# A nanobody against a Gordonia HTH-type regulator

A helical threonine stood out on the target, an HTH-type transcriptional regulator from Gordonia: its side chain and backbone both hydrogen-bonded to a tyrosine of the starting nanobody. All structures and binding outcomes here were computed, with no experiment behind them.

Target sequence: MPLDPAAPPDSERLAPVHRLLVLAEQYPEVYRILVGRSTGGMVLRSTRDLVERLLTEQMAGRLEVAEQDFAATIAFLSWGVVGMQAAIADSGGALTARRAYDIVAGLLAPAEP

Starting binder: QVQLQESGGGLVQAGGSLRLSCAASGRTSSIYFMGWFRQAPGKEREFVATVIWNGGITVYADFVKGRFTLSRDNAKNMVYLQMNSLKPEDTAVYYCGALAPTRGRRILGVFLYWGQGTQVTVSS

Numbering runs sequentially along each chain, without an antibody scheme. Each candidate was built on and compared with the incumbent, the best design up to then.

## CDR1, CDR2 and the surface around target Thr47

The first candidate carried Tyr32Gln in the binder's CDR1. The tyrosine had packed against target Leu34, Ser46, Thr47 and Leu50 and hydrogen-bonded to Ser46 and Thr47. The replacement appeared highly detrimental to predicted binding, and no reliable pose emerged. Glutamine can hydrogen-bond, but probably could not replace the ring's broad packing surface.

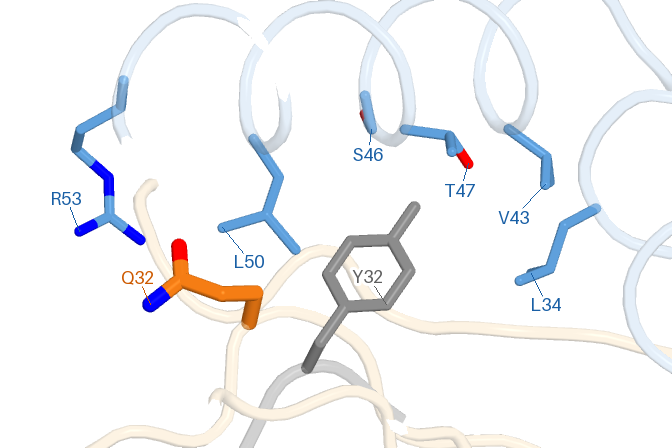
Tyr32Gln near target Ser46, Thr47 and Leu50, with the old side chain gray, the new one orange and target residues blue. Here and below, any dashes link polar atoms that lie close in one sampled model; the description keeps to bonds found in a majority of the models.

Ile52Tyr in CDR2 came with Pro101His and Ile107Gln in CDR3. The old residues had touched, respectively, target Val43, Leu54, and Asp10 with Arg19. The prediction was a large regression from the incumbent, without a dependable pose. All three added polar groups, but their effects could not be separated.

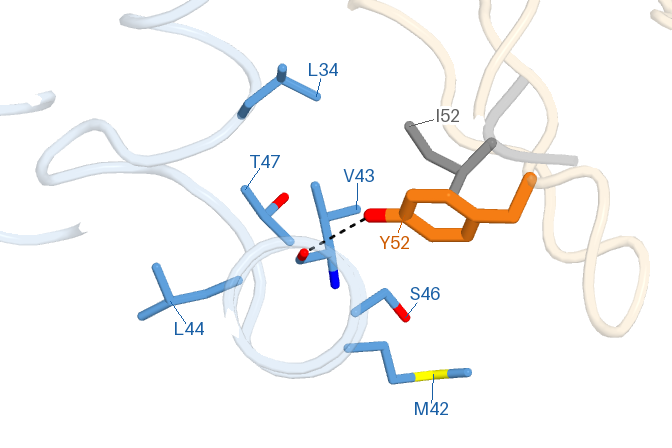
Ile52Tyr near target Met42, Val43 and Ser46.

Ile52Pro altered only the binder's contact with target Val43. It probably left the binder holding far less tightly, by prediction, and its placement became uncertain. Proline may have both shortened the hydrophobic contact and strained the CDR2 backbone.

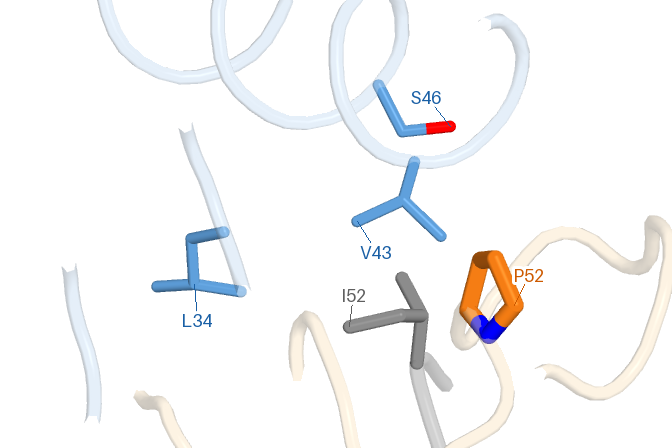
Ile52Pro near target Leu34, Val43 and Ser46.

Tyr32Trp enlarged the binder ring lying against target Ser46, Thr47 and Leu50. The variant was modelled as a badly compromised binder with no trustworthy pose. Aromatic character was evidently insufficient, and the indole may have been too wide.

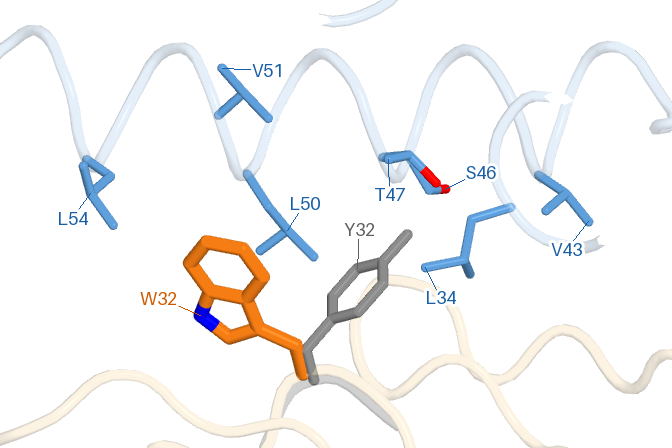
Tyr32Trp near target Leu34, Ser46, Thr47 and Leu50.

Tyr32Phe, Pro101Ala and Leu112Asn changed the binder's contacts with the target's Thr47 patch, Leu54 and Tyr27, respectively. Together they severely hindered predicted binding, and docking was uncertain. Losing a hydroxyl and reducing hydrophobic packing at once may have been too much, though no one replacement could be blamed.

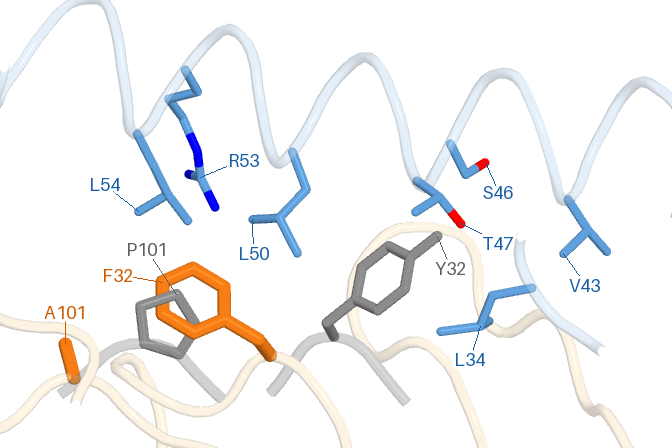
Tyr32Phe and Pro101Ala near target Thr47, Leu50 and Leu54.

The next candidate combined Ile52Leu, Ile57Thr and Val110Ala. Both binder isoleucines had touched target Val43, Ile57 also reaching Met42, while Val110 in CDR3 had touched target Leu23. The set appeared very damaging to computed binding and yielded no convincing pose. Reshaping one hydrophobic contact while trimming the others plausibly loosened the fit.

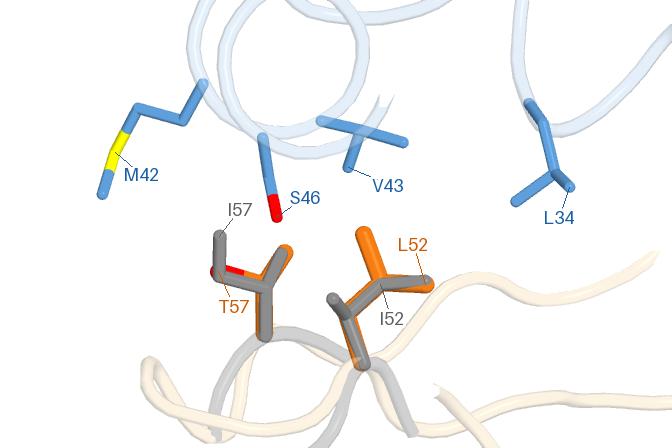
Ile52Leu and Ile57Thr near target Met42 and Val43, with the variant laid onto the earlier design's pose.

## CDR3 and the neighbouring CDR contacts

Arg106Lys replaced a CDR3 residue that had no stable target contact. The prediction was a regression from the incumbent. The lysine only grazed target Asp10, and binder Phe111 gained packing against target Pro2. The charge was preserved, and these contacts did not explain the loss.

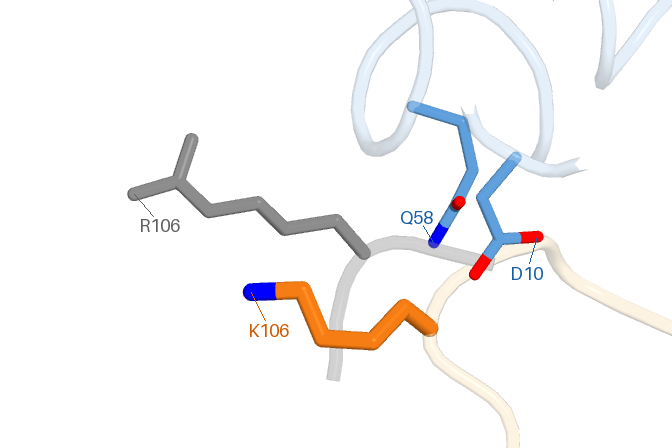
Arg106Lys near target Asp10 and Gln58.

Leu108Val shortened a CDR3 residue that had packed against target Pro16, Leu20, Leu54 and Gln58, its backbone hydrogen-bonding to Arg19. The binder was predicted to hold about as tightly as before, and the incumbent stayed. Valine merely brushed Gln58, so the leucine's contacts apparently contributed less than their extent suggested.

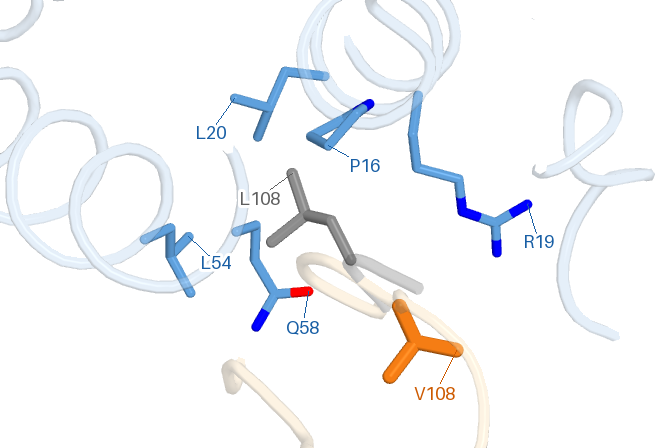
Leu108Val near target Pro16, Arg19, Leu20, Leu54 and Gln58.

Tyr32Phe was next combined with Gly104Ser and Val110Leu. Binder Tyr32 had bonded to target Ser46 and Thr47, Gly104 had made no lasting contact, and Val110 had touched only target Leu23. This variant was modelled as a greatly improved binder and became the incumbent.

Phe32 still packed against Ser46, Thr47 and Leu50, without hydrogen bonds, and Ser104 found no steady partner. Leu110 now reached target Leu50 and Leu54 as well as Leu23. Better filling of this leucine cluster was the likeliest explanation, although no candidate isolated it.

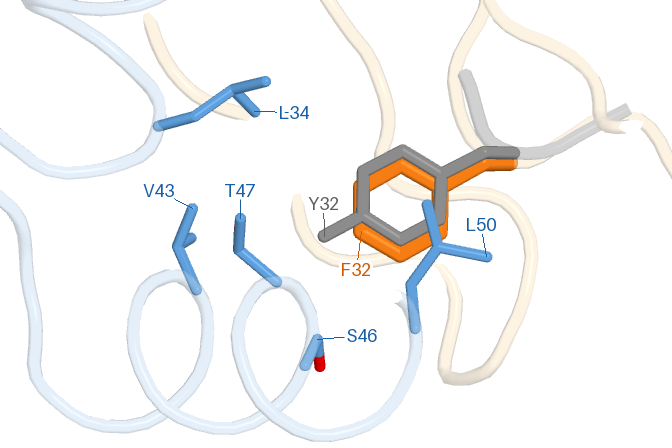
Tyr32Phe near target Ser46, Thr47 and Leu50.

Phe33Asn, Arg103Gln and Ile107Thr followed. In the incumbent, Phe33 of CDR1 had packed against target Val30 and Leu34, Arg103 had formed a salt bridge with Glu57, and Ile107 had grazed Arg19. The combination greatly hindered predicted binding.

Asn33 barely reached Leu34, and the other new residues made no steady contact. Binder Leu108 gained packing on target Arg19 but lost a backbone hydrogen bond to Gln58, and binder Trp114 left target Tyr27. Losing both hydrophobic cover and a charge pair was a plausible cause.

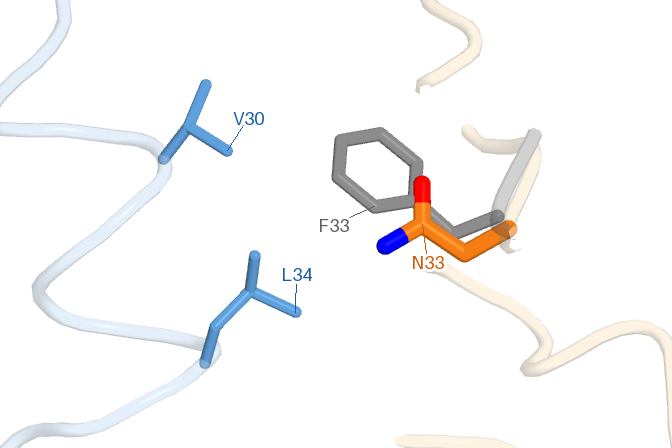
Phe33Asn near target Val30 and Leu34.

Thr102Val exchanged a hydroxyl for a methyl at a CDR3 position with no steady target contact. It appeared beneficial to predicted binding and was carried forward. Valine made no stable contact either, so the interface offered no explanation; an effect on loop shape was possible.

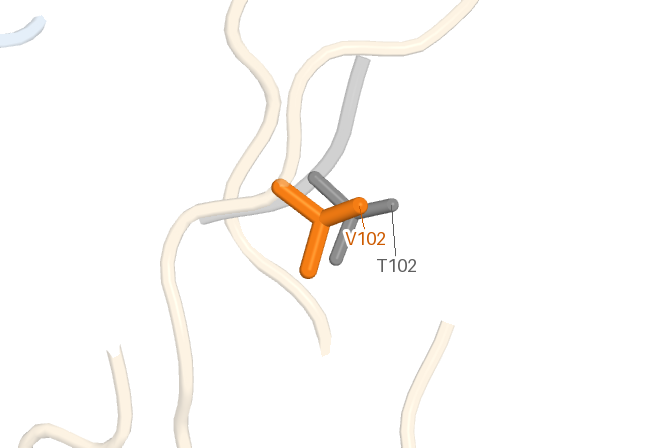
Thr102Val, with no target residue close enough to be drawn.

Val59Ile in CDR2 was tried with Pro101Phe and Arg103Lys. Binder Val59 had lightly touched target Ile33 and Val43, Pro101 had rested on Leu50, and Arg103 had paired with Glu57. The computed result fell far below the incumbent.

Yet Ile59 packed against Ile33 and Val43, Phe101 spread over Leu50, Arg53 and Leu54, Lys103 kept the salt bridge, and binder Phe32 gained target Leu34. The contacts did not account for the drop, though removing proline may have freed CDR3 to adopt less useful shapes.

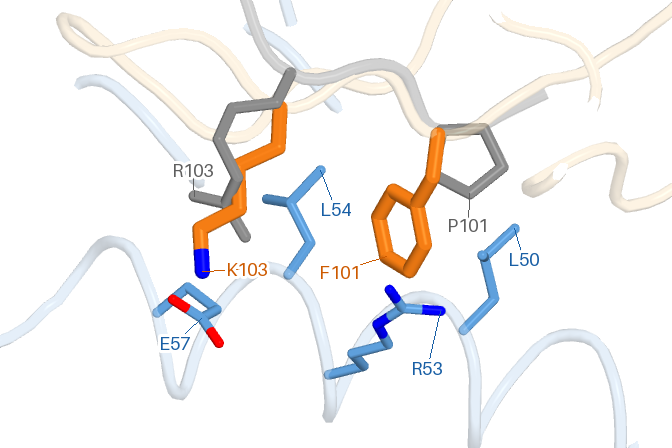
Pro101Phe and Arg103Lys near target Leu50, Arg53, Leu54 and Glu57.

## The target's Ser46 patch and leucine cluster

Phe32Tyr and Phe33Met were combined with Gly55Ile in CDR2. Binder Phe32 had lain against target Ser46, Thr47 and Leu50, Phe33 against Val30 and Leu34, while Gly55 had lacked a stable contact. The prediction pointed to tighter binding, and this candidate became the incumbent.

Tyr32 restored the hydrogen bonds to Ser46 and Thr47, while Met33 retained only Val30. Ile55 added packing against target Met42, Val43 and Ser46, and binder Asn54 gained a hydrogen bond to Ser46. Fuller coverage of this mixed polar and hydrophobic patch probably helped, but the credit belonged to the set.

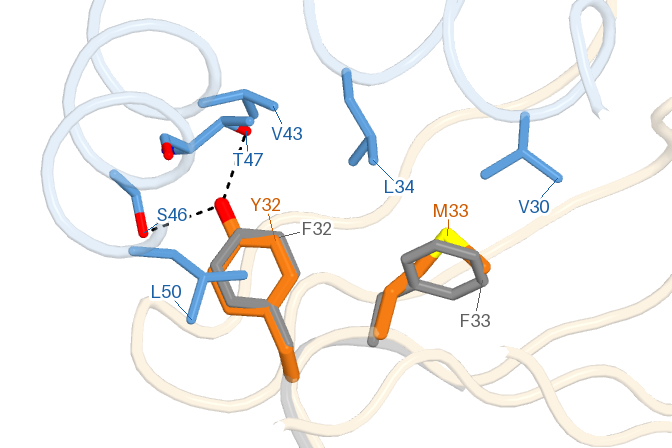
Phe32Tyr and Phe33Met near target Val30, Leu34, Ser46, Thr47 and Leu50.

Leu110Trp enlarged the binder residue seated among target Leu23, Leu50 and Leu54. It was modelled as a severely compromised binder. Tryptophan kept those contacts and added Leu20, but the pose shifted, suggesting that the cluster could not accept the indole without displacing the binder.

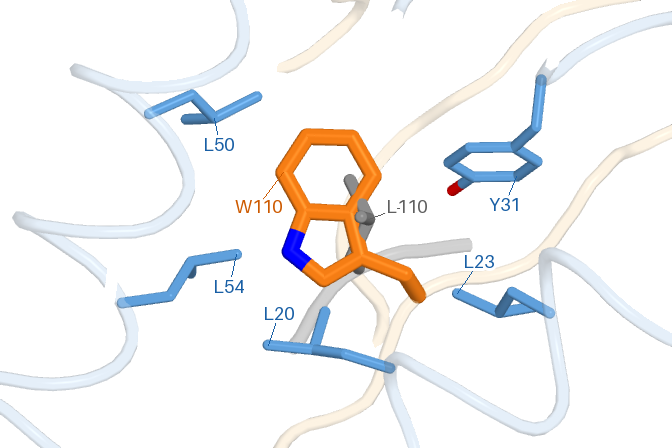
Leu110Trp among target Leu20, Leu23, Leu50 and Leu54.

Leu99Lys changed a CDR3 residue that had only skimmed target Tyr31 and Leu34. It sharply hindered predicted binding, leaving no reliable pose. Even with so little direct contact, a charge beside this hydrophobic surface was probably costly to bury.

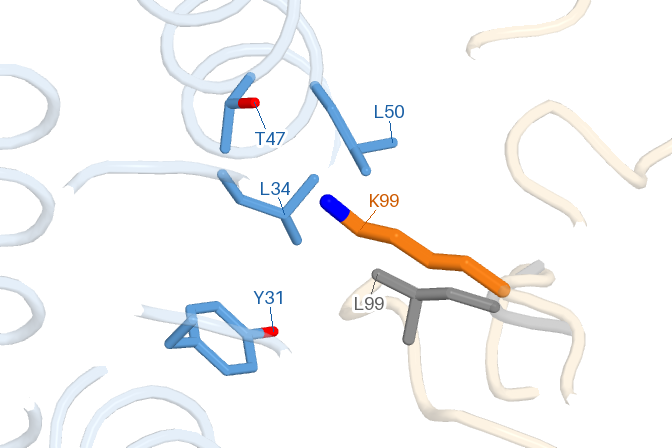
Leu99Lys near target Tyr31 and Leu34, with the variant laid onto the earlier design's pose.

Ile52Pro, Gly109Asp and Leu110Val were then made together. Binder Ile52 had touched target Val43, Gly109 had grazed Leu54 and Gln58, and Leu110 had occupied the leucine cluster. The set appeared highly detrimental to modelled binding, and no pose could be trusted. Ile52Pro had been damaging alone and might have sufficed here, leaving the other replacements unresolved.

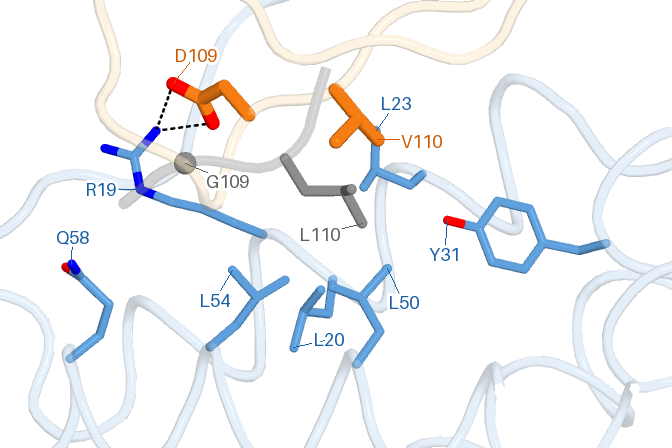
Leu110Val and Gly109Asp near target Leu23, Leu50, Leu54 and Gln58.

Tyr32Lys was combined with Thr50Gly in CDR2 and Leu108Val. Binder Tyr32 had bonded to target Ser46 and Thr47, Thr50 had brushed Ile33, and Leu108 had packed against Leu54 and Glu57 with a backbone hydrogen bond to Gln58. The prediction was a regression from the incumbent.

The binder took a different pose. Lys32 touched target Leu107, and Gly50 grazed target Phe76. Val108 packed against the target's Met59, Leu63 and Leu108 and made backbone hydrogen bonds with its Arg62 and Glu64. Losing the ring at position 32 may have released the original site, though this was not isolated.

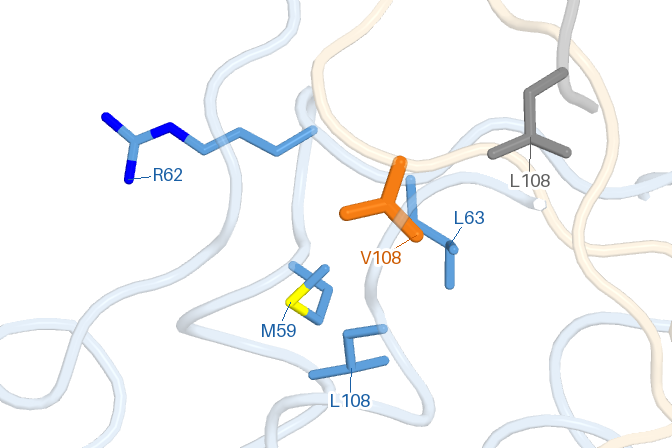
Leu108Val near target Met59, Arg62, Leu63 and Leu108, with the old binder laid onto the new pose.

## The whole interface

The best design carried Phe33Met, Gly55Ile, Thr102Val, Gly104Ser and Val110Leu, with tyrosine restored at position 32. Its predicted binding was far better than the start's, and its interface was modelled with confidence.

Final binder: QVQLQESGGGLVQAGGSLRLSCAASGRTSSIYMMGWFRQAPGKEREFVATVIWNIGITVYADFVKGRFTLSRDNAKNMVYLQMNSLKPEDTAVYYCGALAPVRSRRILGLFLYWGQGTQVTVSS

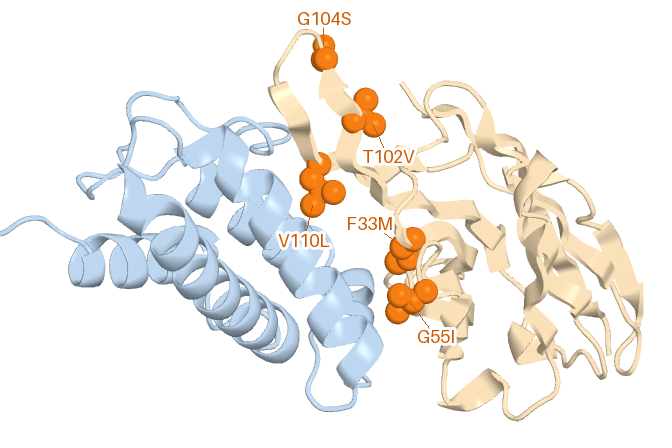
The final complex, with the target pale blue, the binder pale orange and side chains that differ from the start as orange spheres.

The predictions favored a six-membered aromatic ring at binder position 32, against target Ser46, Thr47 and Leu50. Tyrosine added hydrogen bonds, although phenylalanine served in one improved design. They also favored isoleucines at 52, 55 and 57 over target Met42 and Val43, and a medium-sized hydrophobe, leucine, at 110 among target Leu23, Leu50 and Leu54.

Around that core, the best model kept a hydrophobe at binder position 33 on target Val30, Pro101 on Leu50, and Leu112 and Trp114 on Tyr27. Binder Arg45 and Arg103 paired with target Glu29 and Glu57. These roles were not tested singly. Away from direct contact, valine was favored over threonine at 102 and arginine over lysine at 106.

The predictions argued against glutamine or tryptophan at binder position 32, proline at 52, lysine at 99 and tryptophan at 110. Overall, they favored hydrophobic side chains sized to fit this helical surface over added bulk or buried charge.